# Editing a minibinder against a YhcH/YjgK/YiaL family protein

The target is a YhcH/YjgK/YiaL family protein from Bacteroidota, possibly a single domain of it.

Target sequence: MIHGKLSDSRRIESLHPSMKVLFDYVKSHDFSTIPLGRIEIDGDNLFINYSEVKGMSREDQMLEFHRRYMDVHIPFAHEIWGWKATSDLRHLAEEYDAEKDFALSDDCPASFTDVYPGEFVVAYPEDAHALNIAPYDFRKLVAKIKL

The starting design is an 88-residue minibinder: GFFFSFFFRRRRIRRAIKQARRPLRVAKRKYIRLKQQLELDENQVKRKGGKSRRDQEKLKKQEQEVYEAKQRLQAAERYLEELEALLA

Predicted starting complex, target first:
């Protein structure tokens, strides 16, 4: 899992060809003027889900993971992220669904971190993550990069 | 005795409450995810002008999934409320 500032994204942009394309797009657009929905940058290989997400309590939220995509999250409000290595998961609440590319675990996260506007988090398939932990609904970008 | 029976009944109710929390969490998480996916797909269909029959049929299927998930969540909520009322 990589947590950083948008202003420092260059340090990790060599990790995948779509990273620079994604961060350049995010930095060159005013999302307050863009409608919610799926934004396709390179079809299914690189797209952004721009949505208002429902905040959940730390106690109610669960860990999720993906296999075919990695995520880049860019919140427009403060949220808390829980994390656990996918290889350390012991209990699944939902088995991996290949059509939807996700699984769900009710394991306790190994760690938590605060994520603020102007920051990003990268989650690989190896990063199970409990996200959208907040006492309010908020807008965020969830970019999907096909692996 | 009465005091002994009262203690075992309350202990069983507390255990049932604890056991009911996980199905409730799962139902809630599934409902929220399905509803959020429906909203994303509704916005996408809206951007396309809403003309595809295939897209509209997909949305109807997703609406049914969301409805069913909501019913399961409400059932799990009612069960937990009933258990808590027995303890009051």

The site spans target strands and loops, with M56, M62, F102 and L104 offering nonpolar surface near the acidic E59, D60, E64 and D106. The binder lays its first helix across this surface, from R22 to R47. All structures and effects on binding here are computed estimates, untested by experiment.

## R29->K + R47->Q

Against the target, this variant is predicted to perform on a par with the running best, initially the starting design. Binder K29 preserves arginine's hydrogen bond to target Q61 and salt bridge to E64. Binder Q47 gives up hydrogen bonds to the backbone of target P35, L36 and R38, suggesting that these contribute little. Neither edit is kept.

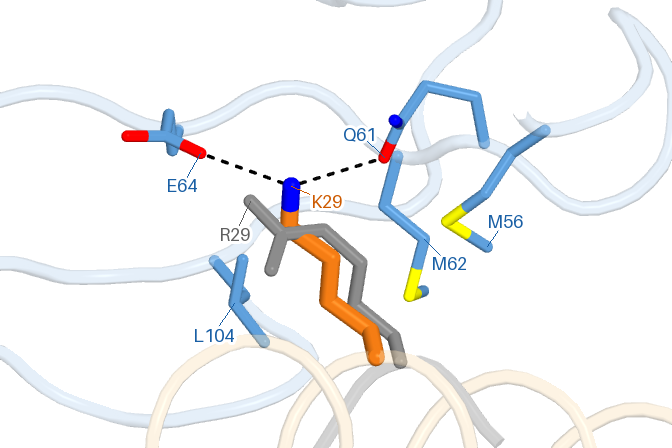
R29->K beside target Q61, E64 and L104, with the old side chain gray, the new one orange and target residues blue. Only one of the repeated predictions is pictured each time, with dashes for its possible hydrogen bonds; only those that persist from model to model count as bonds in the text.

## R22->K + Q36->Y

Predicted affinity goes down. Binder K22 retains the salt bridge to target D106, and Y36 adds a hydrogen bond to target S51, although binder L40 loses contact with target G37. The bulky ring may fit poorly against the strand, but the contacts offer no clear explanation.

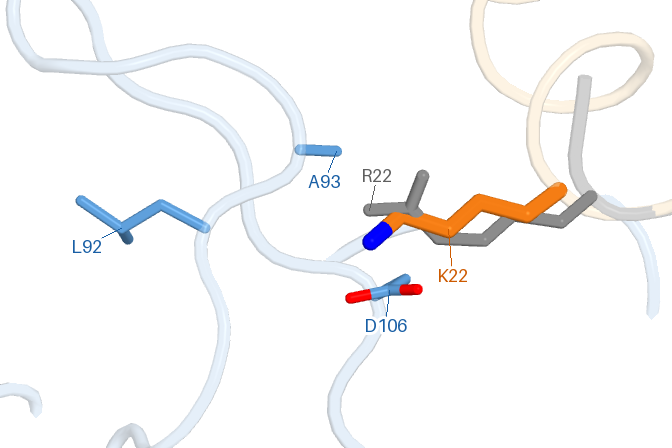
R22->K near target L92, A93 and D106.

## R22->I + L34->F

The modeled consequence for complex formation is a gain. Binder I22 still touches target D106, without the salt bridge. Where L34 only grazed target K100, F34 rests against both K100 and F102, and binder K30 now pairs with target E94. Aromatic packing plausibly helps anchor this loop, though neither edit is tested alone. Both are carried into the new running best.

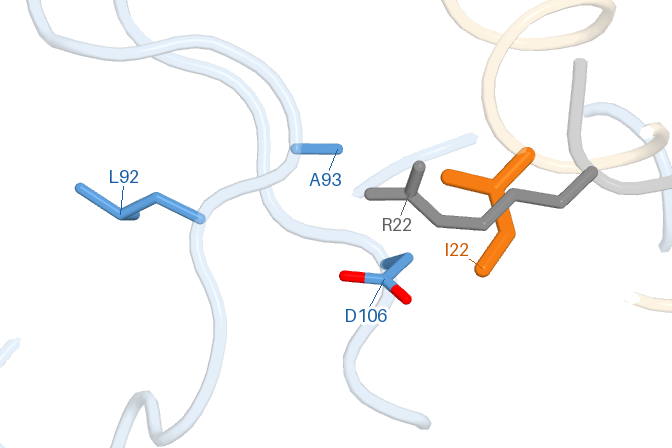
R22->I alongside target L92, A93 and D106.

## N43->Y + E65->L

This form is predicted to perform worse than the running best. Binder Y43 lies against target L36 and G37 but lacks asparagine's hydrogen bond to the L36 backbone. On the binder's second helix, L65 cannot replace glutamate's salt bridge to target K100. Either polar loss could be responsible.

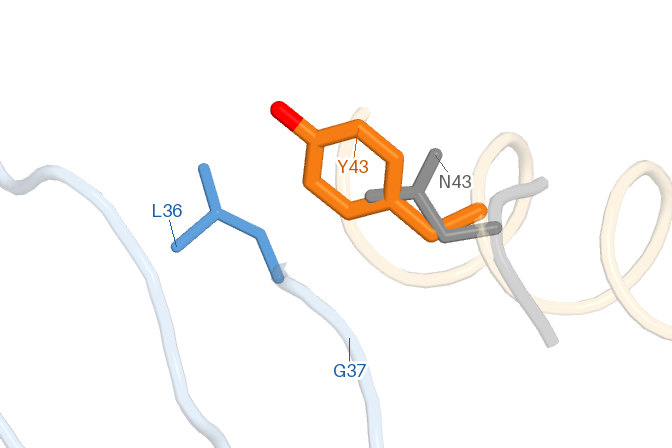
N43->Y beside target L36 and G37.

## K28->R + L40->T

Predicted affinity stays about level. Binder R28 makes the same salt bridge to target D60 as lysine. Binder T40 keeps leucine's contacts with target G37 and N49 and also reaches R38, so this strand surface appears to accept a smaller, more polar residue. The running best stands.

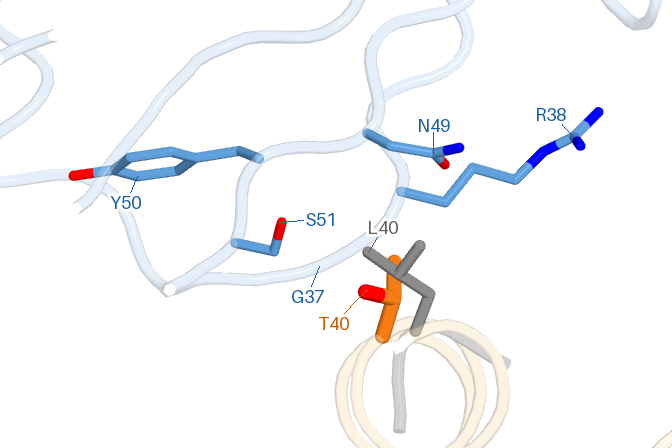
L40->T facing target G37, R38 and N49.

## R25->M + R47->P

The model shows little difference in complex formation. Binder M25 trades hydrogen bonds to the backbone of target E59 and Q61 for packing against D60, while still touching M62. Binder P47 loses the bond to the target R38 backbone and makes no lasting contact. Arginine seems dispensable at both positions, but the edits are not adopted.

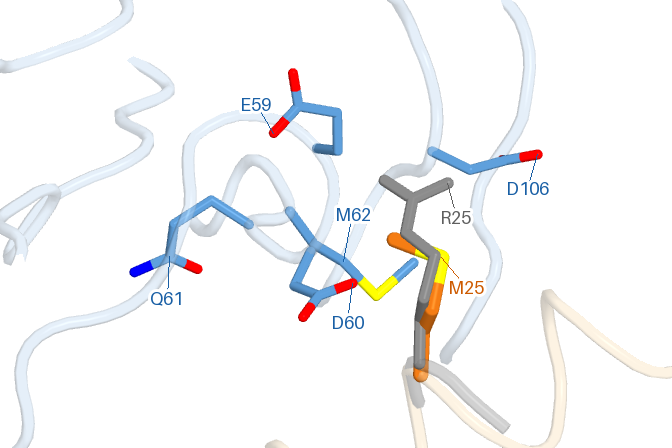
R25->M among target E59, D60, Q61 and M62.

## K30->E + L40->A

This variant is predicted to perform far worse than the running best. The complex cannot be modeled with confidence, so its contacts are unknown. Chemically, binder E30 puts a negative charge where lysine paired with target E94, and A40 removes most of the side chain that covered target G37 and N49. Repulsion, lost packing or both could explain the result.

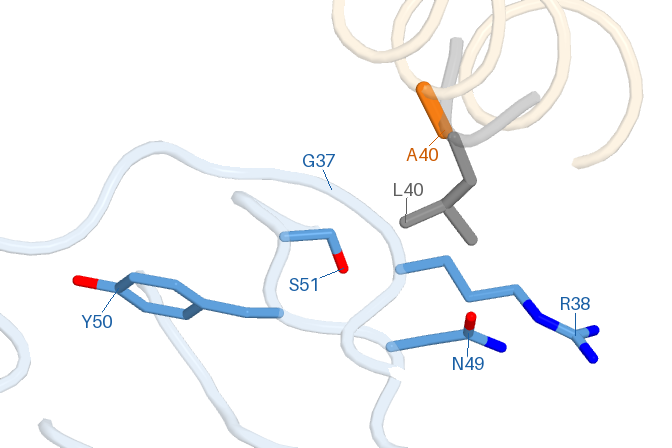
L40->A with target G37, R38 and N49.

## I22->T + E65->R

Predicted affinity falls. Binder T22 adds a hydrogen bond to target D106. Binder R65 finds a salt bridge with target E99, but places positive charge beside K100, glutamate's former partner. Both replacements of E65 accompany a decline, which suggests that its pairing with K100 is useful, although each comes with another edit.

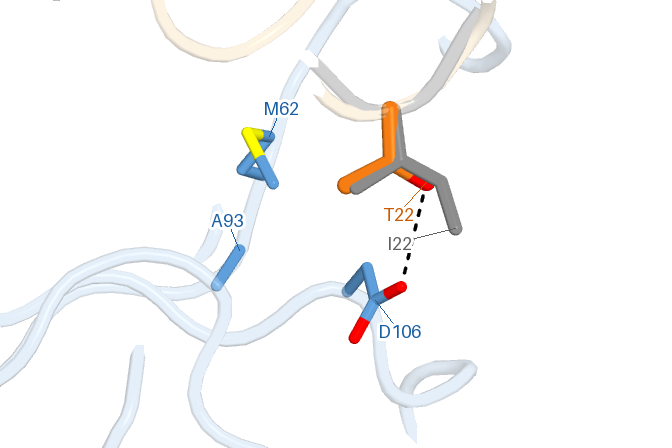
I22->T near target M62, A93 and D106.

## R25->K + R33->V

The computed effect on complex formation is a loss. Binder K25 keeps the hydrogen bond to the target E59 backbone but not the one to Q61. Binder R33 had bonded to target E64 and the K100 backbone while lying against F102, whereas V33 scarcely reaches even F102. Contacts from binder R29, I32 and N43 also disappear. Valine may be too short for this position.

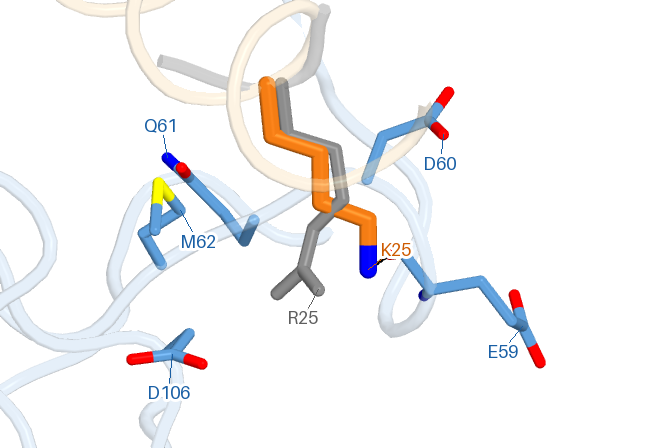
R25->K beside target E59, Q61 and M62.

## K30->N + F34->Q

In the model, this form performs worse than the running best. Binder N30 reduces the salt bridge with target E94 to a neutral hydrogen bond. Binder Q34 loses the ring's packing against target F102 and only brushes K100. Nearby, binder R33 loses its polar contacts, suggesting that the two edits loosen the hold on this whole loop.

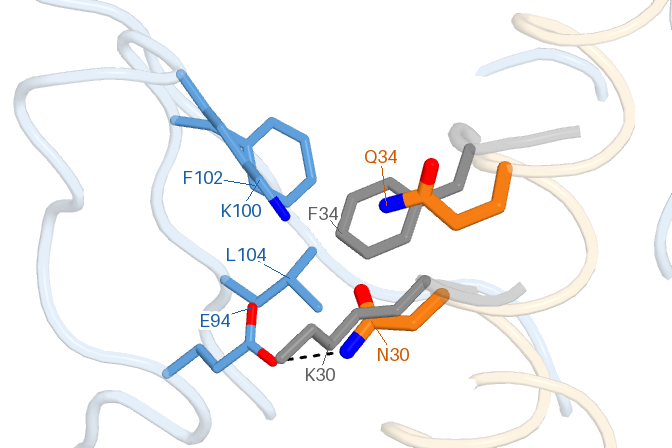
K30->N + F34->Q facing target E94, K100 and F102.

## R25->H + Q36->H

Predicted affinity drops sharply. Binder H25 loses arginine's bonds to the target E59 and Q61 backbone and hardly meets M62. Binder H36 keeps the hydrogen bond to target S51 but no longer packs against it. Since methionine was tolerated at binder position 25, lost hydrogen bonds alone are an unlikely cause. Rigid rings may fit these positions less well than flexible chains.

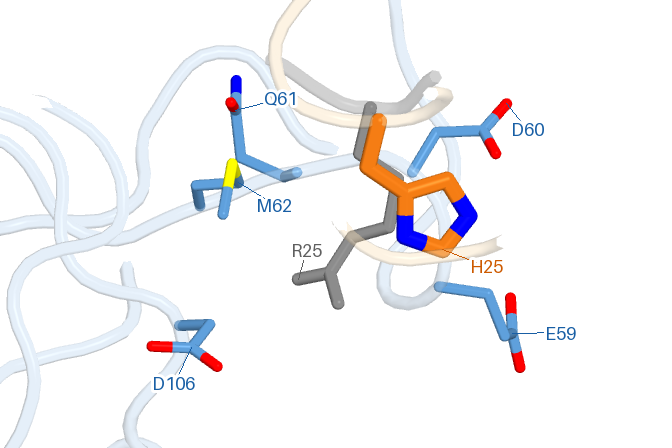
R25->H near target E59, D60 and M62.

## R33->M + L40->M

Modeled complex formation is essentially unchanged, and the running best remains. Binder M33 gives up the bonds to target E64 and K100 but, unlike valine, stays against F102. This suggests that reach matters more than charge here. Binder M40 covers target G37 and N49 as leucine does, and adds R38.

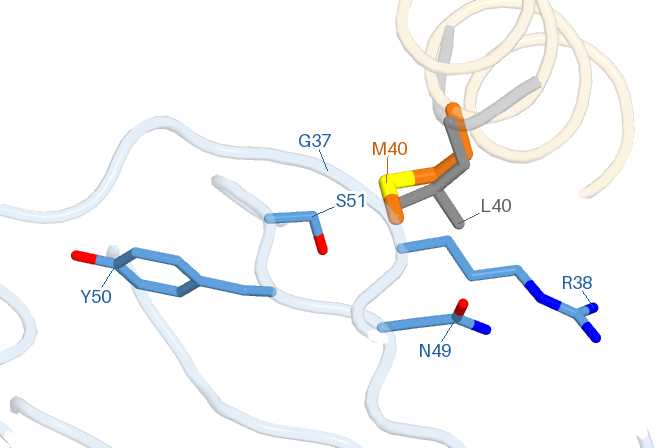
L40->M against target G37, R38 and N49.

## R29->P + N43->E

This variant is expected to perform far worse than the running best. Binder P29 touches target M62 but loses arginine's contacts with Q61, E64 and L104, while binder E43 loses the hydrogen bond to the target L36 backbone. Proline lacks the amide hydrogen a helix needs and may distort this one, consistent with contacts also lost by binder I22 and R25.

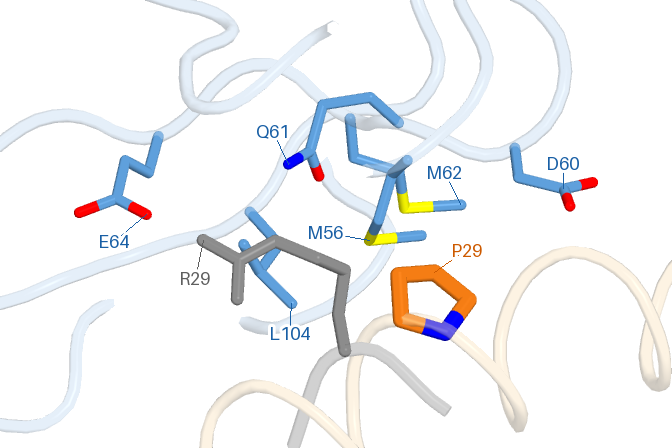
R29->P among target Q61, M62, E64 and L104.

## R25->K + R29->I

Predicted affinity goes up. Binder I29 gives up arginine's bonds to target Q61 and E64 and nestles against M56, Q61, M62 and L104, a largely nonpolar patch suited to a branched hydrocarbon. Binder K25 keeps the bond to the target E59 backbone and contacts D60 and M62. Because R25->K also appeared in a poorer variant, isoleucine is the likelier contributor, though it is not isolated. Both edits enter the running best.

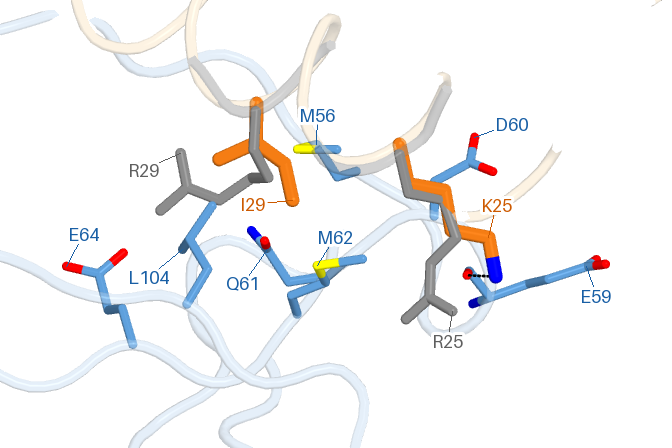
R25->K + R29->I with target M56, E59, M62 and L104.

## Q44->S + K46->A

The computed consequence for complex formation is negligible. Binder S44 exchanges glutamine's hydrogen bond to target E40 for one to the R38 backbone, perhaps an even trade. Binder position 46 makes no persistent target contact as either lysine or alanine. Neither edit is retained.

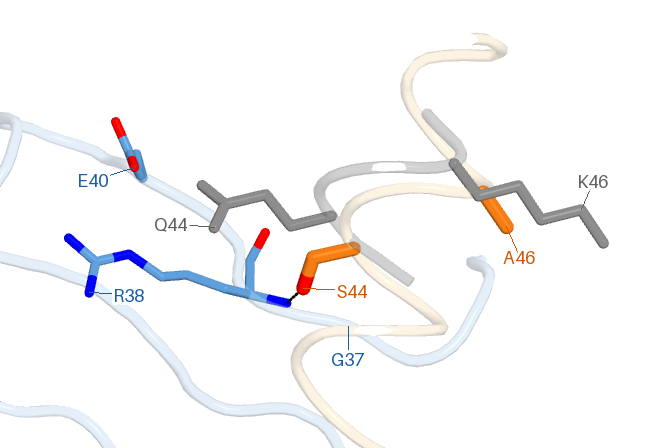
Q44->S + K46->A with target G37, R38 and E40.

## L40->I + N43->H

This form is predicted to perform on a par with the running best, which stays in place. Binder I40 keeps leucine's contacts with target G37, N49 and S51 and adds R38. Binder H43 lies against target L36 and G37 without asparagine's backbone hydrogen bond, so that bond appears nonessential.

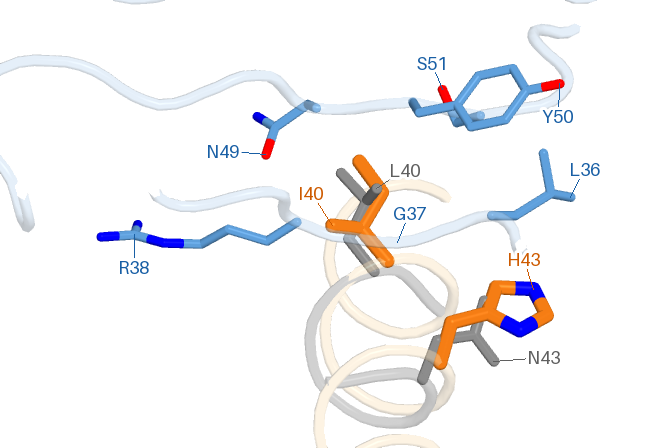
L40->I + N43->H beside target L36, G37, N49 and S51.

## The final design

The best design overall carries R22->I + R25->K + R29->I + L34->F. It is predicted to bind far better than the starting design, and its interface is modeled with confidence.

Final sequence: GFFFSFFFRRRRIRRAIKQARIPLKVAKIKYIRFKQQLELDENQVKRKGGKSRRDQEKLKKQEQEVYEAKQRLQAAERYLEELEALLA

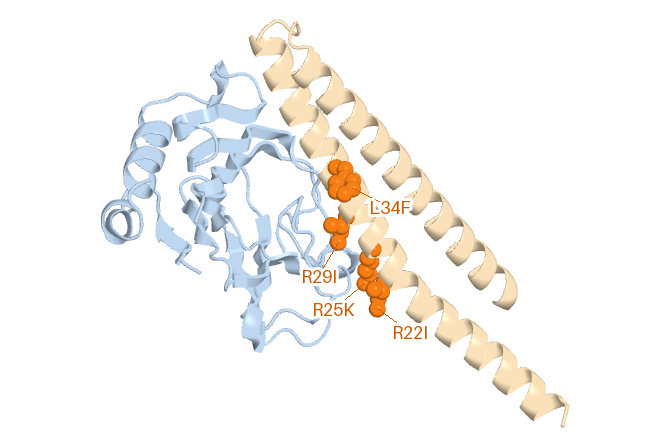
The final complex, with the target pale blue, the binder pale orange and side chains that differ from the start as orange spheres.

## What this target wants

Because the edits come in pairs, preferences at single positions are inferences. The predictions favor a helix with nonpolar packing at its center: binder I29 against target M56, M62 and L104, flanked by binder V26 and I32, and an aromatic F34 against target K100 and F102. Long, flexible side chains suit binder positions 25 and 33, which reach target M62 and F102, respectively.

Around this center, the favored design matches charges, pairing binder K28 with target D60, K30 with target E94 and E65 with target K100. Binder position 40 accepts several medium-sized side chains, while positions 44, 46 and 47 appear permissive. Position 22 does not seem to need its salt bridge.

The predictions argue against proline at binder position 29, rings at 25 or 36, and short side chains such as valine at 33 or alanine at 40. They also disfavor removing or reversing the charges at 30 and 65, which appear to complement the target's loop.